# Substitutions in a minibinder against a nucleotidyltransferase domain-containing protein

The target was a nucleotidyltransferase domain-containing protein from Gammaproteobacteria.

Target sequence: MNNFEIRTGLKDRHHRQLIQILTQTKHLDGALLFGSRAIGTYKDSSDIDIALEGNDLGINDLASVIDQLDQTTIPYKVDVLIKHQIENPDLIDHIEKHGIRLL

Starting binder sequence: SEEEEEELEELEELEEELAEIDADLSAAIAAGDAEAIRAIYDRFRELRRRERRTGVSSEEVRKKREKLRLEIYKEYHLVKVMEKKNQ

This is the structural model for those sequences.
Amino acid sequence: MNNFEIRTGLKDRHHRQLIQILTQTKHLDGALLFGSRAIGTYKDSSDIDIALEGNDLGINDLASVIDQLDQTTIPYKVDVLIKHQIENPDLIDHIEKHGIRLL
Amino acid sequence: SEEEEEELEELEELEEELAEIDADLSAAIAAGDAEAIRAIYDRFRELRRRERRTGVSSEEVRKKREKLRLEIYKEYHLVKVMEKKNQ
């Protein structure tokens, strides 16, 4: 078990599936893991929360990522946000302080 | 044939479920019901898995599904960007 898996509870296989999907996504400049898995308060069934970075990201990019995630073996809900569309300043601050870089 | 009858029945079930999702989505948006939108998101993704598994579809189902897909994902995304704190 590697340090990333210990920190986040995310198995290496699922981490690799996430990276594969993210790296082939157009208009994606970066991605951050946030939420309970980023701060170590996750439970076994906790969501995987991902913030996507990219000024040109739109709903079609988001929908494509979601559809690809549905075809993985990841047993938890994966929630994906476009970072620059977040309106909640507490959430923005959380991501900036605690976000773990995926790309 | 029996196979054609089964395919038509599956197609009718898909069309009915899409129509129900569409109506439930409209009601959830009008009510501002975030929990309903989350449930609709889950229902839609399960319907997509069913469609992929069975291989049964039509041009009419595909068009309705694609329109709903973008609308559902957009509404779910809006729920998430306004709700998430300290996760």

Every structure and every effect on binding described here was predicted by computation, and none was measured.

Step 1. V81A, in the binder's third helix, was predicted to be very harmful. The valine had rested against target Q85 and I86, whereas alanine only grazed target L81, I86, E87, N88 and L91. Alanine suits a helix well, but it lacks valine's two branching methyl groups, and it was probably too small to fill this spot. The starting design remained the incumbent.

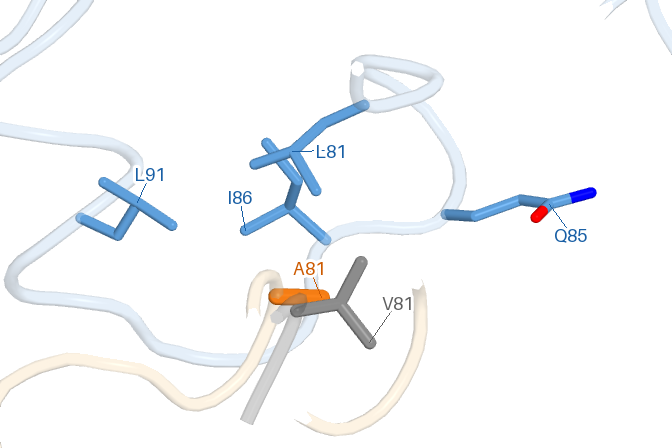
V81A beside target L81, Q85, I86 and L91, with the old side chain in gray, the new one in orange and target residues in blue. Here and below, any dashes link polar atoms that lie close in one sampled model; the text counts only contacts that most of the models share.

Step 2. M82K, one position further along helix 3, made the design more likely to bind, by the model. Methionine had only brushed target E87 and N88, while lysine settled against E87. No salt bridge was seen, although a positive side chain is a plausible neighbor for that acidic loop residue. Binder K80 lost its contact with target L81, but the substitution was carried forward.

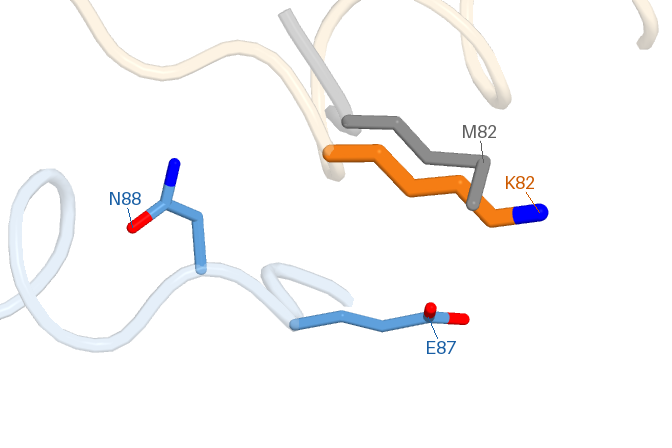
M82K with target E87 and N88.

Step 3. With Y73M, also in helix 3, predicted binding became far less likely. Tyrosine had lain over target A63 and I66 and hydrogen-bonded to D67. Methionine kept both nonpolar contacts and added target I59 and L62, but gave up the hydrogen bond. Binder R48 and R52 replaced R69 as salt-bridge partners of D67, and binder H77 lost its hydrogen bond to the backbone of target I82 and its packing against Q85. Broader hydrophobic contact apparently could not make up for the disturbed polar network, and the incumbent stood.

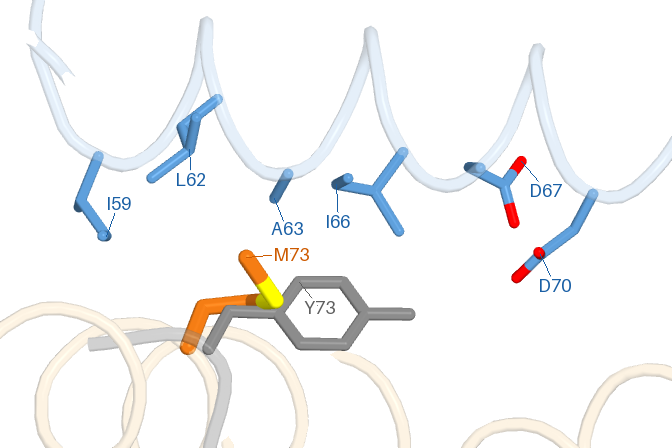
Y73M among target I59, L62, A63, I66, D67 and D70.

Step 4. E17A, in helix 1, was predicted to be harmless, though no real help. Neither glutamate nor alanine had a lasting contact with the target, which probably explains the indifference. Binder K80 regained its contact with target L81 without evident benefit, and the substitution was not kept.

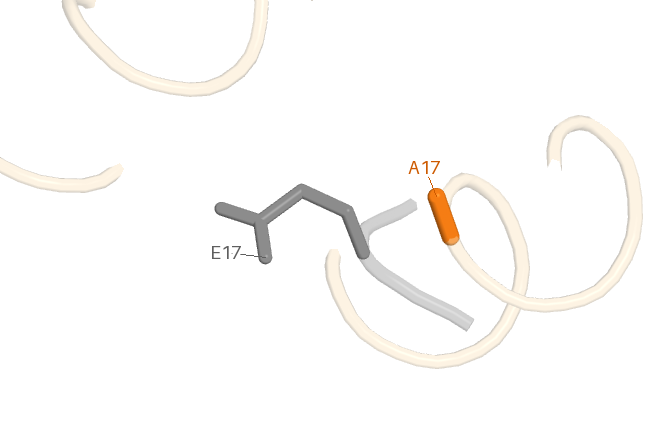
E17A, with no target residue near enough to be drawn.

Step 5. The model found K84F, in the loop after helix 3, helpful. Lysine had made only glancing contact with target N88 and D90. The phenyl ring lay against target D90, L91 and H94, a helical patch where a leucine and a histidine ring offer good surfaces for an aromatic group. That gain seemed to outweigh the loss of a backbone hydrogen bond between binder E83 and target N88. K84F joined M82K in the incumbent.

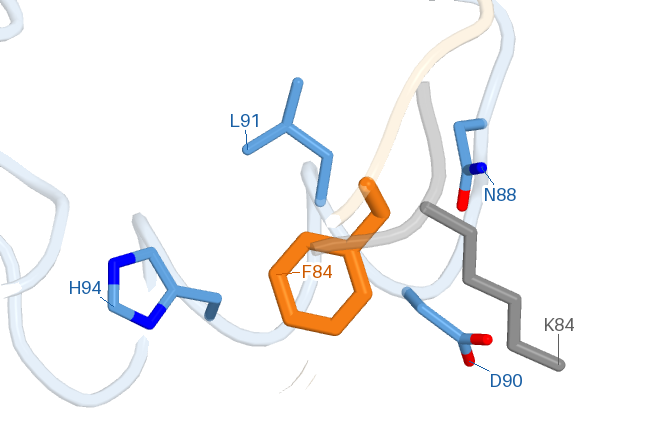
K84F next to target N88, D90, L91 and H94.

Step 6. Y41D, in helix 2, left the design about as likely to bind as before, by the model. In the incumbent the tyrosine only skimmed target I66 and K77. Aspartate formed a salt bridge with K77, but also sat near the like charge of target D79. Binder R38 gained a salt bridge to target D47, and binder R45 a hydrogen bond to the backbone of target V78. Meanwhile binder Y76 traded its hydrogen bond to K77 for simple packing, and binder K80 lost its salt bridge to D79. Gains and losses appeared to cancel, and tyrosine stayed.

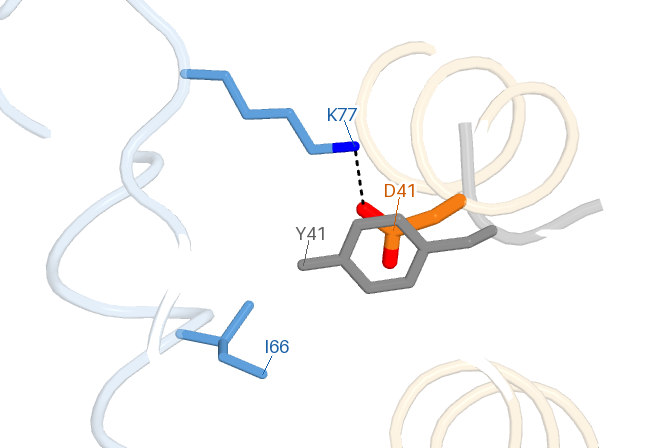
Y41D with target I66 and K77.

Step 7. V81A, now made alongside K82 and F84, was predicted to do a great deal of harm. Valine had fitted against target Q85, I86 and E87, with its main chain hydrogen-bonded to those of E87 and N88. Alanine had only faint contact with target L81, N88 and L91. Binder H77 also lost its packing against target I82 and its hydrogen bond to Q85, and binder K82 came away from E87. The valine side chain therefore seemed to seat this whole stretch of helix, and it was retained.

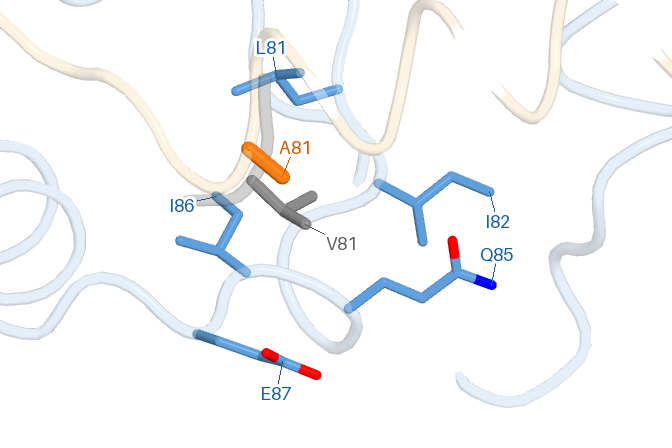
V81A beside target L81, I82, Q85, I86 and E87.

Step 8. R69V, in helix 3, lowered the modelled likelihood of binding. Arginine had stretched across target A63 and D67 and made a salt bridge with the aspartate. Valine, short and uncharged, scarcely reached either residue, and binder H77 lost its packing against target I82. The position probably needed reach, positive charge or both, which this one variant could not separate. The incumbent was unchanged.

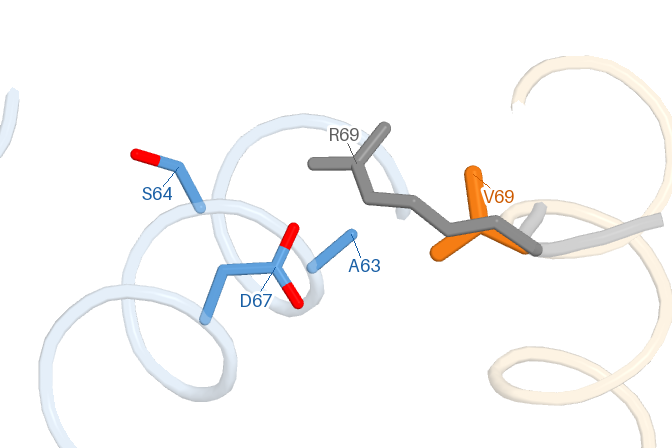
R69V facing target A63, S64 and D67.

Step 9. F84I, in the loop at the binder's C-terminal end, came out as harmful in the prediction. The ring's contacts with target D90, L91 and H94 disappeared, and isoleucine merely brushed N88. Binder E83 recovered its backbone hydrogen bond to N88, and binder K85 met target F34 and formed a salt bridge with D49, while binder R49 lost its bridge to target D70. Since both lysine and isoleucine fell short of phenylalanine, the patch seemed to favor a large, flat ring over hydrophobicity alone. F84 was kept.

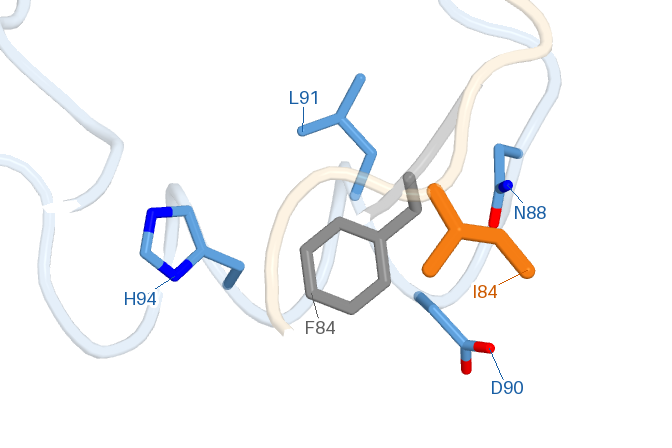
F84I with target N88, D90, L91 and H94.

Step 10. After R45Y, in helix 2, the design was less likely to bind, by the model. Arginine had formed a salt bridge with target D70, whereas tyrosine made only marginal contact with the target's D70, Y76 and K77. Binder R49 lost its own bridge to D70, and binder R52 and R69 slipped off target Q71 and A63, respectively. Binder K80 regained target L81. The bulky ring may have unsettled the surrounding arginines, and the substitution was discarded.

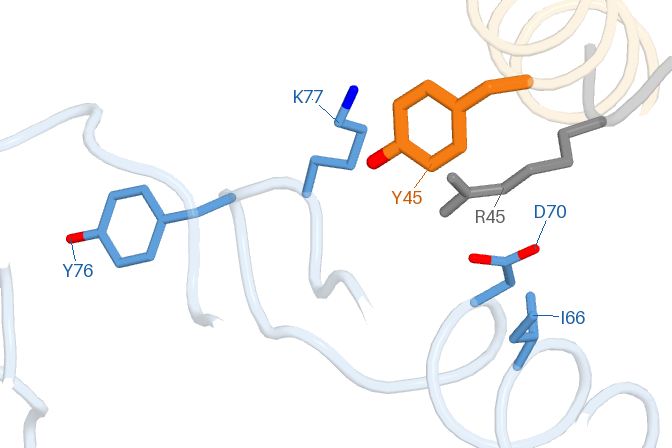
R45Y near the target's I66, D70, Y76 and K77.

Step 11. L70E, in helix 3, was predicted to be harmful. Leucine had leaned on target N60, but glutamate hardly engaged N60 or the adjacent I59. Elsewhere, binder H77 picked up a contact with I59, and binder Y76 lost its hydrogen bond to target K77. A likely cost was the exchange of a nonpolar packing surface for a carboxylate that found no partner. The incumbent kept its leucine.

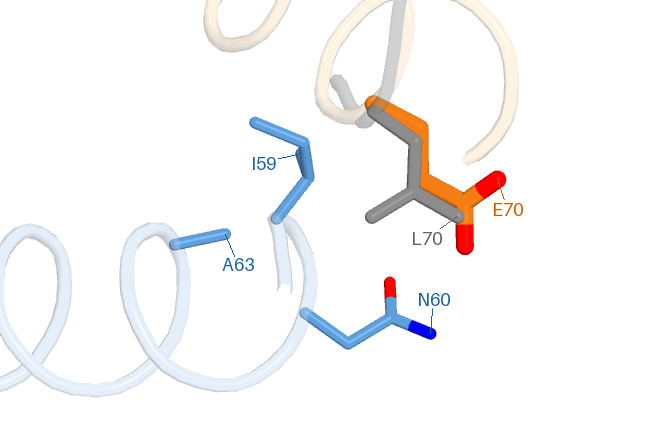
L70E beside target I59, N60 and A63.

Step 12. R45L, in helix 2, raised the predicted likelihood of binding. Leucine gave up the arginine's salt bridge to target D70 and only lightly touched I66 and D70, so its own contacts did not explain the result. The gains lay nearby: binder R49 pressed against D70, binder R52 formed a salt bridge with it, and binder Y73 closed in on target D67. Perhaps a compact, helix-friendly leucine left room for the other arginines to serve D70, as the larger tyrosine had not. R45L entered the incumbent with M82K and K84F.

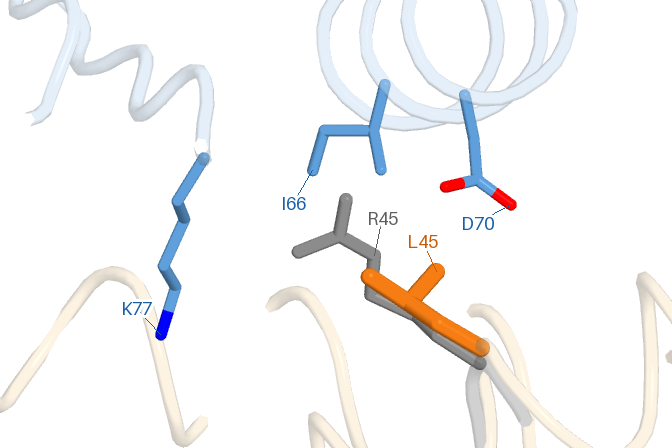
R45L with target I66, D70 and K77.

Step 13. On this new background, V81A was predicted to be harmful, though less severely than before. Valine's contacts with target Q85 and I86 and its main-chain hydrogen bonds to E87 and N88 gave way to slight contacts with L81, I86, N88 and L91. Binder K82 lost target E87, and binder Y41 lost target I66. The improvement in helix 2 had evidently not removed the need for bulk here, so valine stayed.

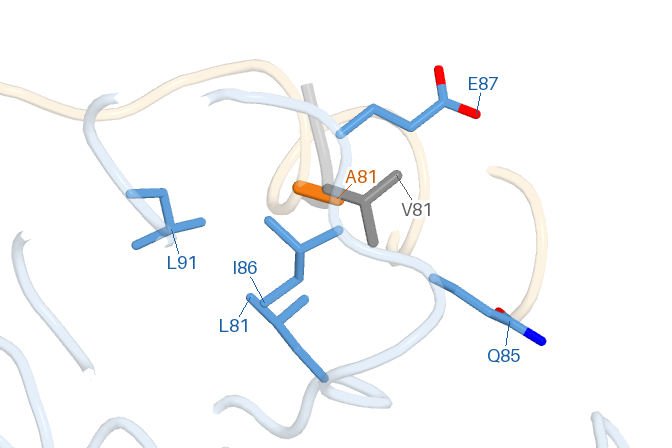
V81A among target L81, Q85, I86, E87 and L91.

Step 14. E2P, at the start of helix 1, made no appreciable difference to predicted binding. Neither residue held a contact with the target. Proline usually disrupts the middle of a helix but is often tolerated in the first turn, which may be why it was harmless here. It was not carried forward.

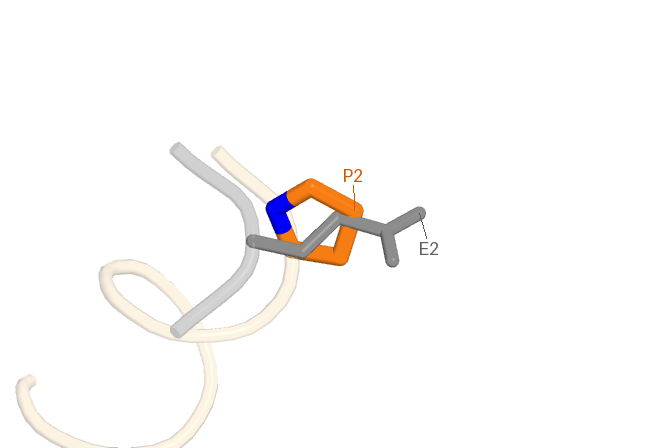
E2P, with no target residue close enough to show.

Step 15. By the model, K80R in helix 3 was harmless but brought no advantage. Lysine had lain against target D79 and formed a salt bridge with it. Arginine did both and added a bridge to target D49. However, binder Y41 lost its packing against target K77, as did binder R69 against target D67, possibly offsetting the new ion pair. Either positive residue seemed adequate, and the incumbent retained lysine.

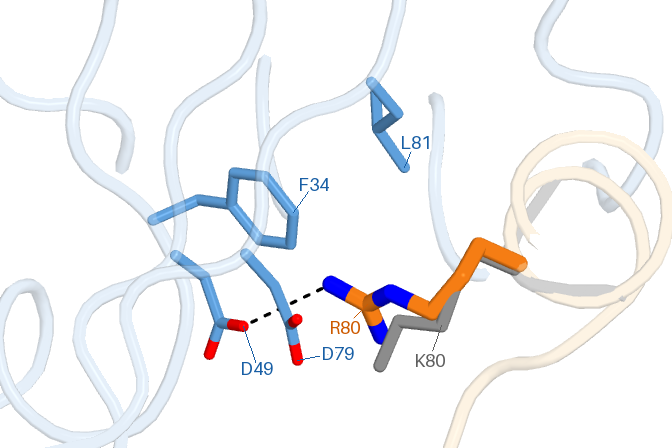
K80R with target F34, D49, D79 and L81.

Step 16. S1G, at the binder's N-terminus, was neutral in the prediction. Serine had no persistent contact with the target, and neither did glycine. Extra flexibility at a free chain end would be expected to matter little, and the incumbent was left alone.

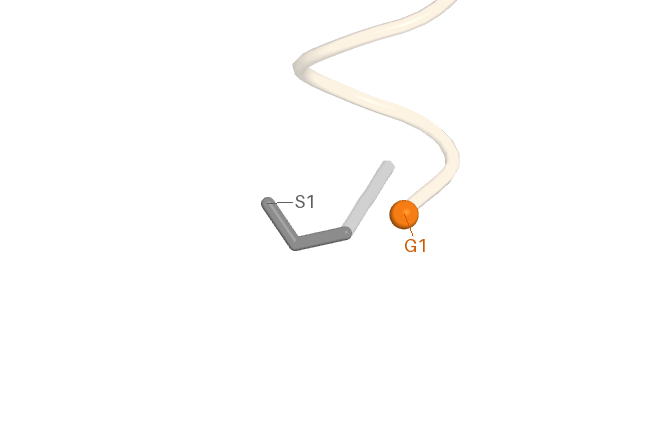
S1G, with no target residue within drawing range.

Step 17. Y73R, in helix 3, made the design much less likely to bind, by the model. Tyrosine had covered target A63, I66 and D67 while hydrogen-bonding to D67. Arginine still contacted A63 and I66 and made a salt bridge with D67. Binder L70 gained contact with target N60, but binder R69 lost its packing against A63 and D67. These changes only partly explained so large a drop. Taken with Y73M, it suggested that a flexible chain, nonpolar or charged, was a poor replacement for a rigid ring with a polar tip. Tyrosine was retained.

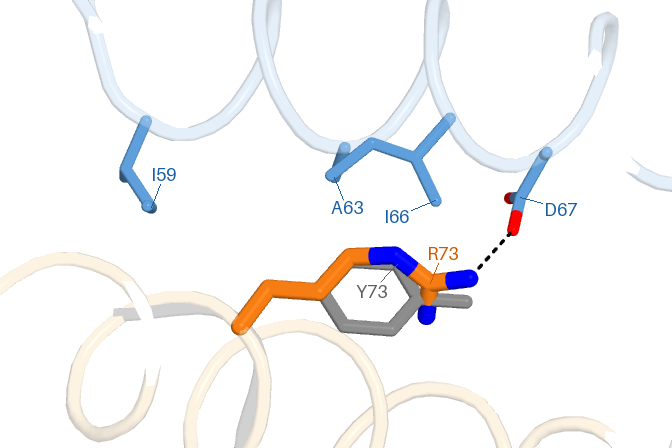
Y73R facing target I59, A63, I66 and D67.

The best design overall was the incumbent from step 12, carrying R45L, M82K and K84F. By the model, it was far more likely to bind than the starting design, and its interface was predicted with confidence.

Final binder sequence: SEEEEEELEELEELEEELAEIDADLSAAIAAGDAEAIRAIYDRFLELRRRERRTGVSSEEVRKKREKLRLEIYKEYHLVKVKEFKNQ

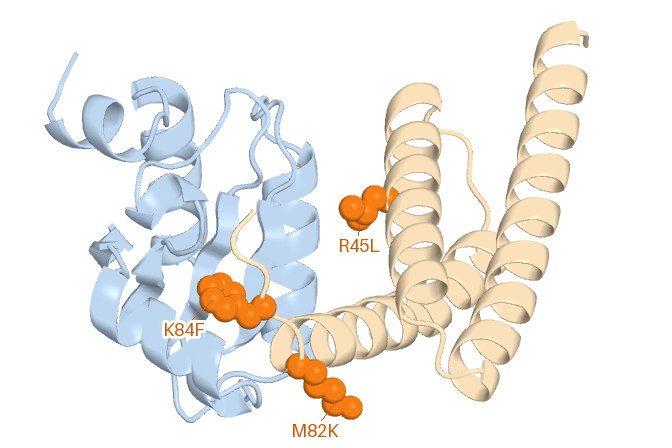
The whole final complex, with the target in pale blue, the binder in pale orange and the side chains that differ from the start as orange spheres.

The predictions favored a binder that gripped this target mainly through helix 3 and the loop after it. The clearest preferences were tyrosine at binder position 73, covering target A63 and I66 and hydrogen-bonding to D67, valine at 81 against target Q85 and I86, and an aromatic ring at 84 over target D90, L91 and H94. Binder Y76, hydrogen-bonded to target K77 and D79, and binder H77, set among target L62, L81, I82 and Q85, also lay in this core, although neither was varied.

Around the core, the model favored positive side chains facing the target's acids: binder R69 at D67, R49 and R52 at D70, lysine or arginine at 80 beside D79, and K82 at E87. At binder position 45, it preferred leucine to both arginine and tyrosine. The changes predicted to be worth avoiding were shrinking V81, replacing the rings at 73 and 84 with nonaromatic side chains, making 69 short and uncharged, and putting an acid at 70. New salt bridges at 41 and 80 brought no net predicted gain, and neither did substitutions away from the interface at 1, 2 and 17.